User: The target is 30S ribosomal protein S17e from Chitinophagaceae: MAYFIVTVKENKAGAKRRRKLVVVSRGKPEAMVSIQDMCRGTGFIPDYKTVNEITPHRYFKVVGALLGRTVNQSAA

The starting binder is a nanobody, numbered sequentially along its chain: QVQLVESGGGLVQAGGSLRLSCAASGAISRFLAMTWFRQAPGKEREFVAAVLPVNGGTTYLPSVKGRFTISRDNAKNTVYLQMSSLKPEDTAVYYCGGTNDVDFRTSDAINYWGQGTQVTVSS

Computed backbone of the complex, before any changes:
Amino acid sequence: MAYFIVTVKENKAGAKRRRKLVVVSRGKPEAMVSIQDMCRGTGFIPDYKTVNEITPHRYFKVVGALLGRTVNQSAA
Amino acid sequence: QVQLVESGGGLVQAGGSLRLSCAASGAISRFLAMTWFRQAPGKEREFVAAVLPVNGGTTYLPSVKGRFTISRDNAKNTVYLQMSSLKPEDTAVYYCGGTNDVDFRTSDAINYWGQGTQVTVSS
């Protein structure tokens, strides 16, 4: 499996929200399809220049950090 | 593409237990997080729990921690929410969600939703 990080941004003028996606796939072509699918109908578009393959080590580090963010999840 | 179907909701007395299931039409291992959210009447969808399919790691809404357990079975493409010590304030429609967004505790970060299953806890 391969791991990718990408930034997606609101498709509007002015101040835009950004979101970070972490994608697991067999390779980059499949990742690109998944990224497009995740953005369909959401008002966000991928920033394709930010698509970056990461190592498994980096991925599991990111996963661990996300689980440690429980302090602020109630604000959502 | 991926369809999520919740089941296992119902009516239960306070202090009781329920087990919710979320069956996915595709591999859940492709998601960063599988989640449960809930929505009480007149309120916004509230994060309840998430499980990360890669390692089974979990995180919970503080008010349900210790009472609810989220788990997954990657081979069956299914996520579970075991609810125990239920209280009337747990009454809501429970939604299964799937996402690759790192902000998976926020409802607008969820790309795939199920139809919801009603949980009603009587006092």

Advisor: All structures and outcomes here are computational predictions, untested by experiment.

User: What happens with serine in place of the binder's Thr106 and isoleucine in place of Asn111?

Advisor: Predicted binding is essentially unchanged, so the starting design remains the reference. Asn111 lies against target Met38 and hydrogen-bonds to its backbone, whereas isoleucine, lacking a polar side chain, only grazes it. Position 106 makes no lasting contact either way.

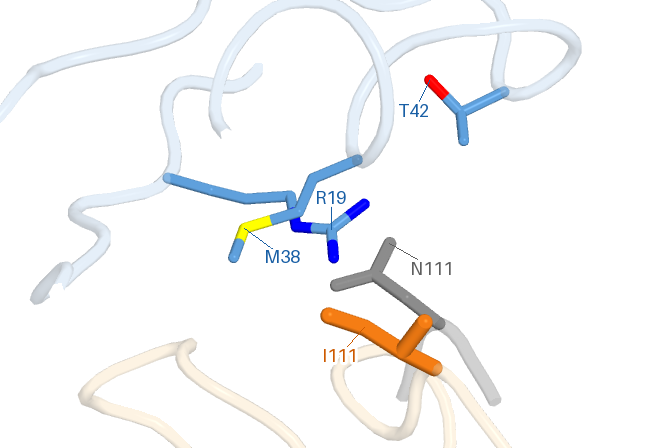
Isoleucine in place of Asn111 near target Met38, with the old side chain gray, the new one orange and target residues blue. In every panel, a dashed line is a polar contact in that particular model; only those that persist from model to model count as bonds in the text.

User: And threonine in place of Asn55, with isoleucine in place of Ala109?

Advisor: This mutant ranks higher and becomes the reference. Both old residues hardly reach the target, but Thr55 rests against target Phe60, and Ile109 against target Thr42 and Phe44. Either mutation may help by covering nonpolar surface.

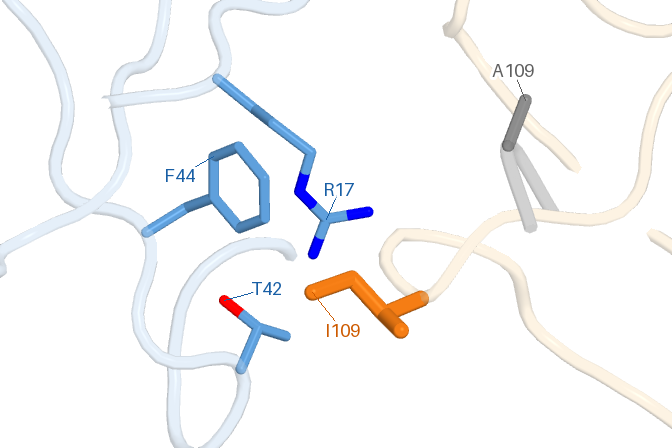
Isoleucine in place of Ala109 near target Thr42 and Phe44, with the old binder overlaid on the new pose.

User: What about proline in place of Ser107 and glycine in place of Ile109?

Advisor: Predicted binding is improved, and both mutations are carried forward. The contacts do not explain it: glycine gives up the packing against target Thr42 and Phe44, and position 107 has no steady partner. The pair may instead suit the shape of the CDR3 loop.

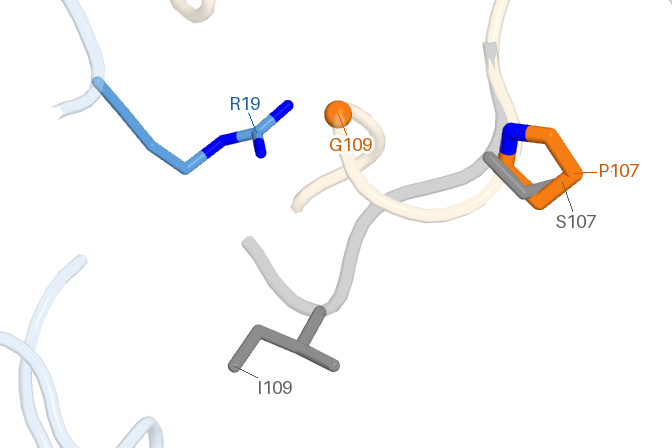
Proline in place of Ser107 and glycine in place of Ile109, with target Arg19 and the old binder overlaid on the new pose.

User: Phenylalanine in place of Leu52, alanine in place of Gly57 and glutamine in place of Asn111?

Advisor: The calculation favors this mutant, making it the reference. Leu52 meets target Val63 and Leu67, and the larger ring also reaches Leu66 on that hydrophobic helix, although binder Phe104 loses its packing there. Ala57 and Gln111 make only glancing contacts. No single mutation can be given the credit.

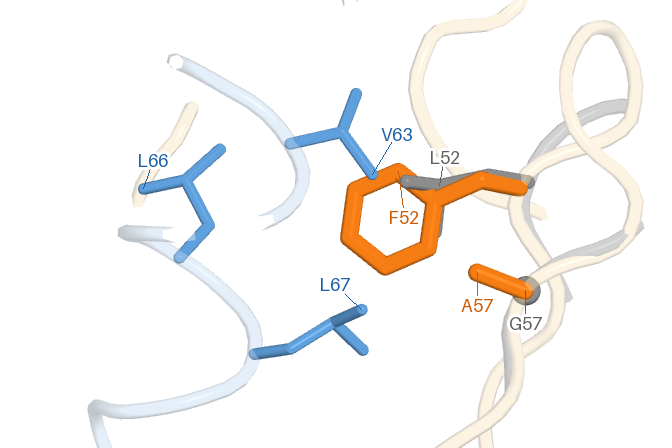
Phenylalanine in place of Leu52 and alanine in place of Gly57, beside target Val63, Leu66 and Leu67.

User: How does valine in place of Ser29 fare with serine in place of Asp101?

Advisor: It is predicted to bind more weakly, so the reference stands. Asp101 lies against target Arg19 and Leu21 and forms a salt bridge with the arginine, which uncharged serine cannot do. Binder Asp103 loses its bridge to Arg19 too. These losses plausibly outweigh new contacts made by binder Arg30.

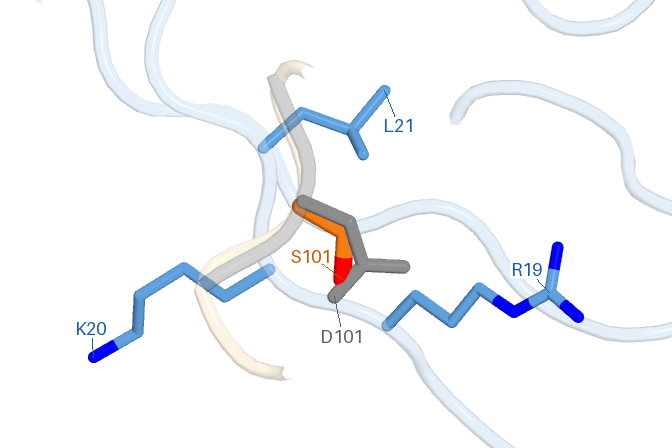
Serine in place of Asp101, with target Arg19, Lys20 and Leu21.

User: Isoleucine in place of Arg30, arginine in place of Thr58 and leucine in place of Gly109?

Advisor: This combination ranks lower and is dropped. Leu109 gains packing against target Arg19, while positions 30 and 58 still only skim the target, so the contacts offer no clear cause.

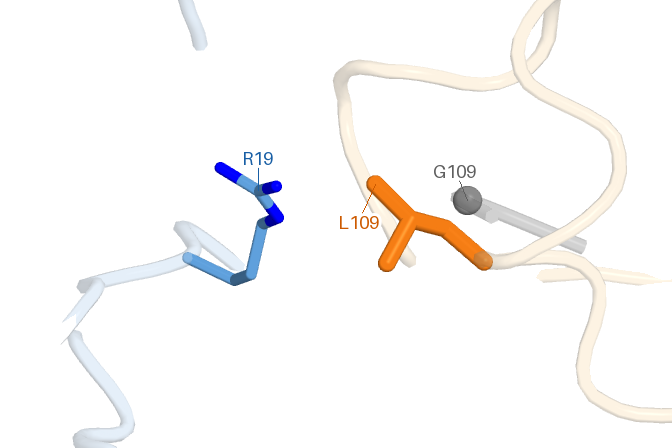
Leucine in place of Gly109, beside target Arg19.

User: What about glycine in place of Arg105 and tryptophan in place of Asp108?

Advisor: Predicted binding is reduced, and neither is kept. Arg105 hydrogen-bonds to the backbone of target Leu66, Leu67 and Arg69, at the end of a helix. Glycine removes those bonds, a likely cost, and tryptophan merely brushes target Arg19. Binder Asp103 also loses its salt bridge.

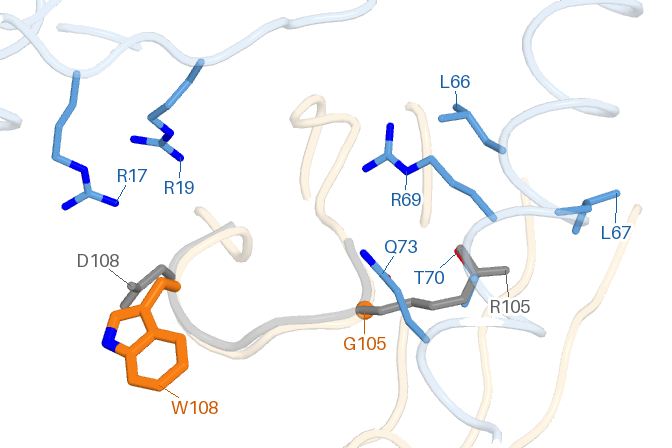
Glycine in place of Arg105 and tryptophan in place of Asp108, with target Arg19, Leu66, Leu67 and Arg69.

User: Lysine in place of Arg30, isoleucine in place of Val102 and glycine in place of Asp108?

Advisor: The set is predicted to be neutral, leaving the reference as it is. Like valine, isoleucine pairs backbone to backbone with target Lys20 and sits against Lys20 and Leu66. Lys30 gains a salt bridge to target Glu30, and the Gly108 backbone bonds to target Arg19, without net benefit.

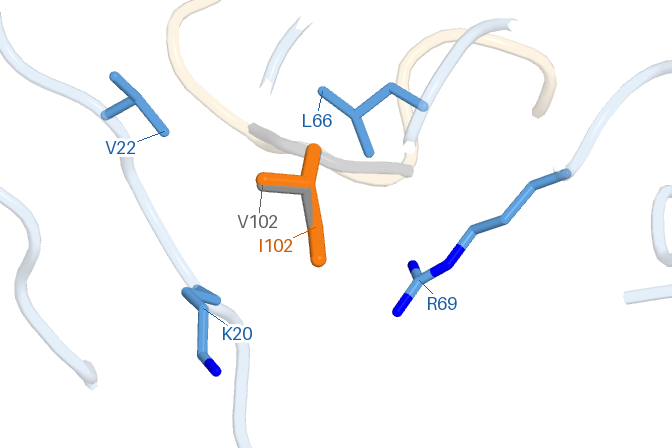
Isoleucine in place of Val102, near target Lys20, Val22 and Leu66.

User: And leucine in place of Phe52, asparagine in place of Thr55 and serine in place of Pro107?

Advisor: This mutant ranks far lower and is discarded. Restoring these starting residues takes position 52 off target Leu66 and costs position 55 its packing against target Phe60 and Val63. Poorer coverage of the helix may be responsible, though losing the proline could also matter.

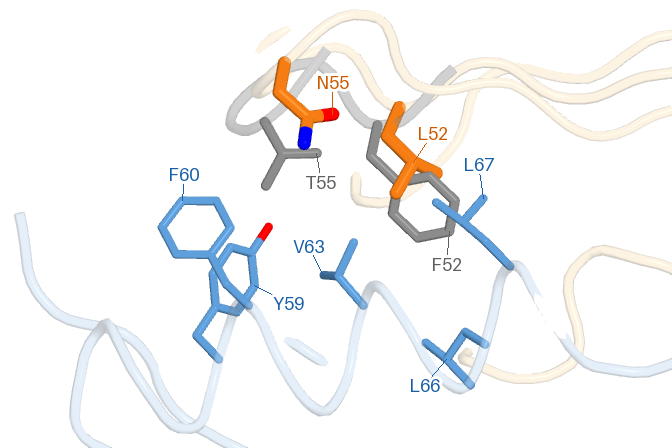
Leucine in place of Phe52 and asparagine in place of Thr55, with target Phe60, Val63 and Leu66.

User: Lysine in place of Arg30 with threonine in place of Ala57?

Advisor: The ranking hardly moves, and the reference stays. Lys30 again pairs with target Glu30, perhaps too exposed to water to add much. Threonine, like alanine, only grazes target Val63 and Leu67.

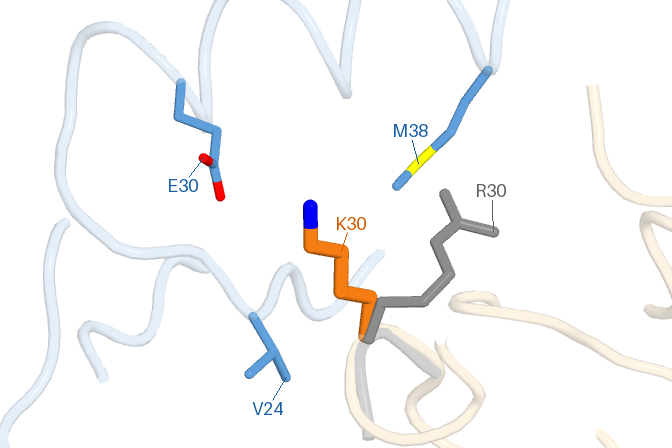
Lysine in place of Arg30, with target Val24, Glu30 and Met38.

User: What comes of leucine in place of Arg30 and phenylalanine in place of Thr55?

Advisor: Predicted binding is about the same, so neither is adopted. Leu30 settles against target Met1 and Val24. Phe55 keeps contact with target Phe60 while trading Val63 for Tyr59, which suggests room for different shapes there.

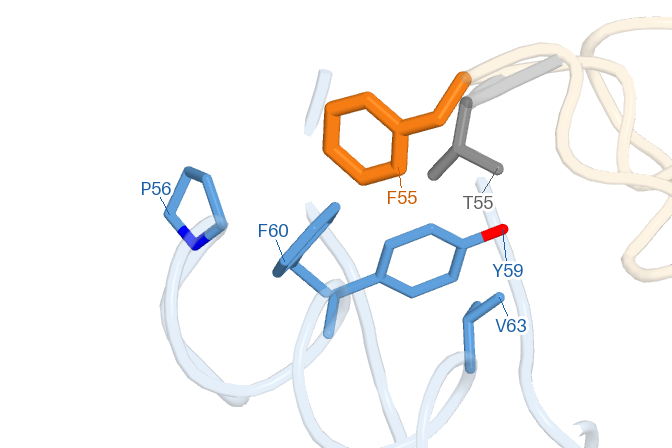
Phenylalanine in place of Thr55, near target Tyr59, Phe60 and Val63.

User: Methionine in place of Leu32 and valine in place of Asp101?

Advisor: The calculation strongly disfavors this pair, and it is dropped. In the reference, Leu32 spans target Val22 and Leu66, and Asp101 pairs with target Arg19. Removing that charge may hurt, but the mutant cannot be placed reliably, so its contacts are unknown.

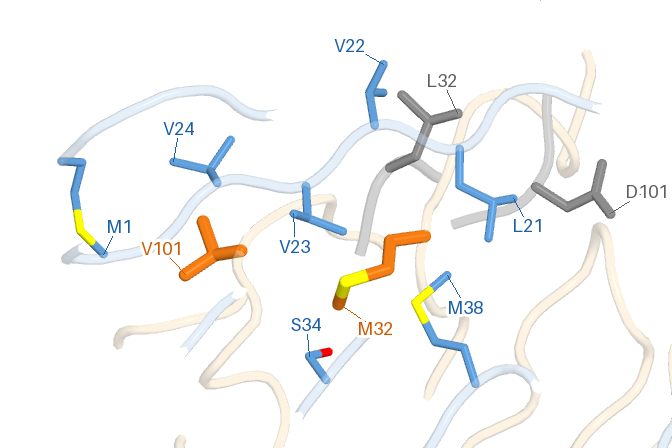
Methionine in place of Leu32 and valine in place of Asp101, with target Leu21, Val22 and Met38.

User: How about lysine in place of Arg30 and isoleucine in place of Val54?

Advisor: This ranks about level with the reference, which is retained. Val54 nestles among target Tyr3, Val24 and Tyr59, while isoleucine keeps only Tyr59. Lys30 forms no salt bridge this time, and the backbone of binder Asp108 gains a bond to target Arg19.

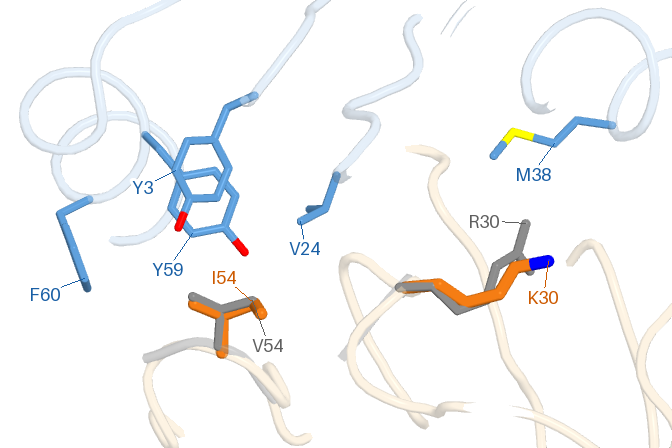
Isoleucine in place of Val54 and lysine in place of Arg30, with target Tyr3, Val24 and Tyr59.

User: Glutamate in place of Asp101 and phenylalanine in place of Val102?

Advisor: Predicted binding is greatly reduced, so both are left behind. Glutamate preserves the salt bridge to target Arg19, and phenylalanine keeps valine's contacts while adding target Ile5, Val22 and Val62. However, binder Asp103 loses its bridge. The larger side chains may strain this closely fitted stretch.

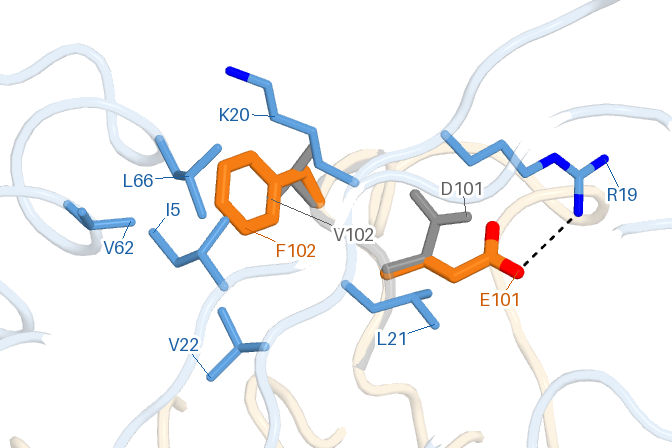
Glutamate in place of Asp101 and phenylalanine in place of Val102, with target Ile5, Arg19, Lys20 and Val62.

User: And aspartate in place of Phe31 with glutamine in place of Thr58?

Advisor: These are predicted to be highly deleterious together and are not kept. Phe31 only brushes target Val24, as Thr58 does target Leu67, and the mutant has no dependable binding geometry to explain the drop. Phe31 might support the CDR1 loop itself.

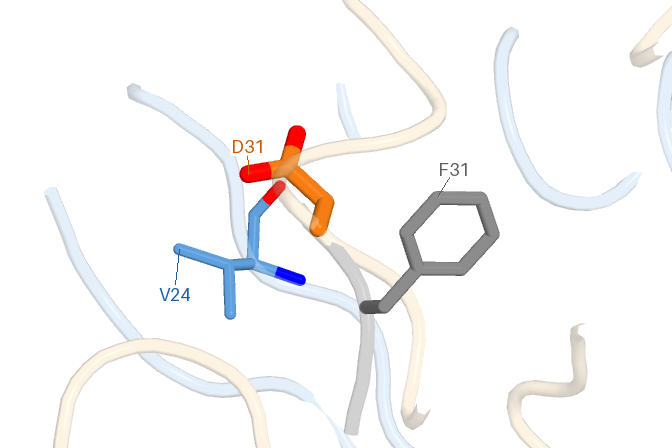
Aspartate in place of Phe31, with target Val24.

User: Glutamine in place of Arg30 and isoleucine in place of Phe52?

Advisor: The calculation shows no clear preference, so the reference holds. Gln30 stays peripheral. Ile52 covers target Val63 and Leu67 but misses Leu66, which binder Phe104 now picks up, possibly compensating. An aromatic ring at 52 therefore seems dispensable.

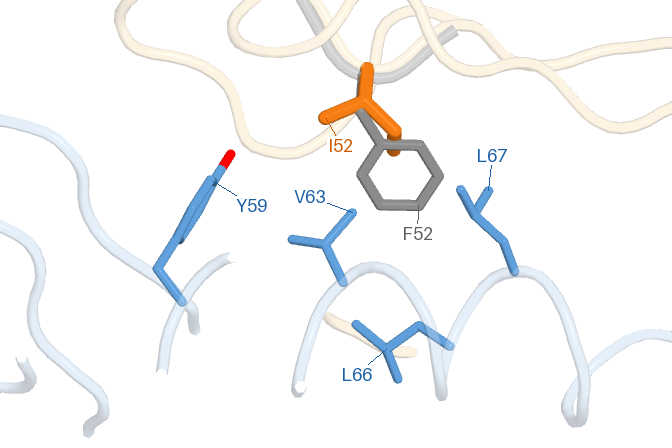
Isoleucine in place of Phe52, beside target Val63, Leu66 and Leu67.

User: What about proline in place of Thr55 and glutamate in place of Asp101?

Advisor: The mutant is predicted to bind much more weakly and is set aside. Glu101 retains aspartate's contacts, but Pro55 leaves target Phe60 and Val63, and its neighbors find new partners. Proline may distort CDR2, though glutamate appears in both this and an earlier steep drop.

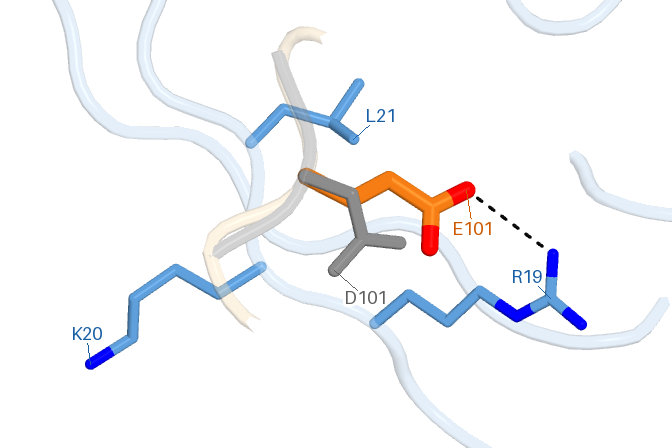
Glutamate in place of Asp101, with target Arg19, Lys20 and Leu21.

User: Isoleucine in place of Ala57 and glutamate in place of Asp108?

Advisor: Predicted binding is effectively unchanged, as is the reference. Isoleucine makes fuller contact with target Leu67 than alanine does, and glutamate remains at the fringe of target Arg19. Both positions appear tolerant of these changes.

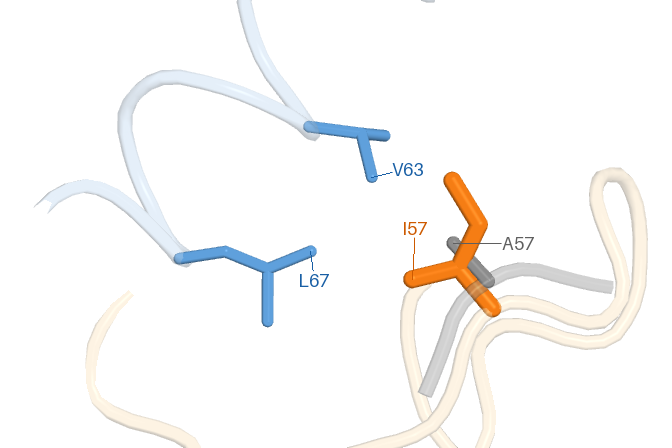
Isoleucine in place of Ala57, near target Val63 and Leu67.

User: How does isoleucine in place of Ser29 do with leucine in place of Phe104?

Advisor: It ranks far lower and is not retained. Phe104 lightly touches target Leu66, whereas leucine lies against target Val63 in a shifted pose, and Ile29 has no stable contact. Binder Leu32, Phe52 and Val54 lose their packing against target Val22, Leu66 and Tyr59, respectively, which probably contributes.

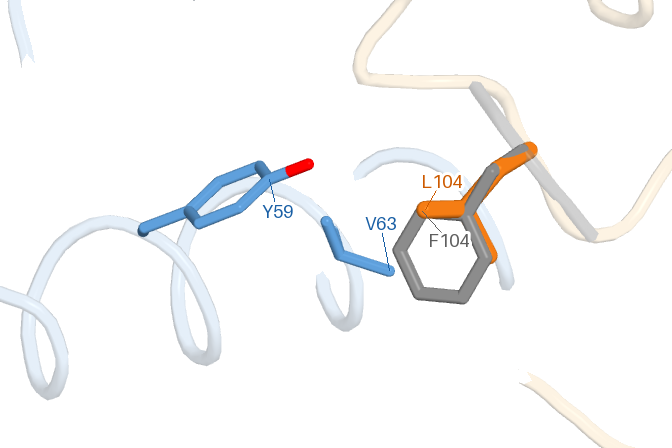
Leucine in place of Phe104 near target Tyr59 and Val63, with the old binder overlaid on the new pose.

User: Which design comes out best overall?

Advisor: The reference carrying Phe52, Thr55, Ala57, Pro107, Gly109 and Gln111 ranks far above the start and has a confidently predicted interface. Its sequence is: QVQLVESGGGLVQAGGSLRLSCAASGAISRFLAMTWFRQAPGKEREFVAAVFPVTGATTYLPSVKGRFTISRDNAKNTVYLQMSSLKPEDTAVYYCGGTNDVDFRTPDGIQYWGQGTQVTVSS

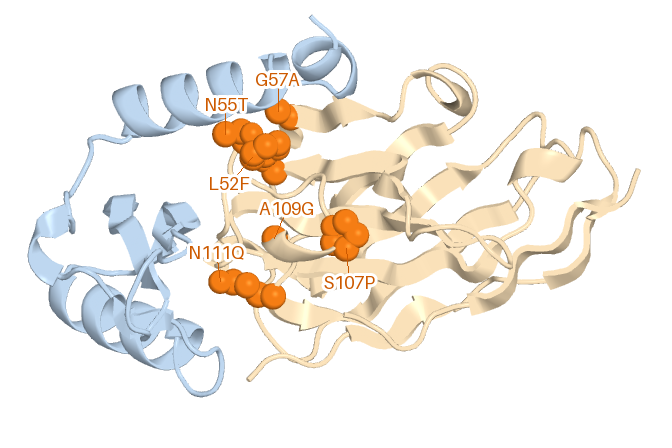
The whole final complex, with the target pale blue, the binder pale orange and side chains that differ from the start as orange spheres.

User: What does this target want from a binder?

Advisor: The predictions favor a CDR3 that pairs with the target's strand, binder Asn100 and Val102 bonding backbone to backbone with target Val22 and Lys20. They favor valine or isoleucine at 102, aspartates at 101 and 103 facing target Arg19, and Arg105 bonding to the backbone where the target's helix ends.

They also favor nonpolar cover over that helix and the adjoining strand, supplied by binder Leu32, phenylalanine or isoleucine at 52, valine or isoleucine at 54, and threonine or phenylalanine at 55. Pro107 with Gly109 is favored despite little contact, while position 30 accepts varied side chains.

The calculation disfavors every mutant that replaces Asp101, Phe31, Phe104 or Arg105, as well as those with phenylalanine at 102 or proline at 55. These changes are best avoided, although none is tested alone. Extra contacts do not by themselves improve predicted binding.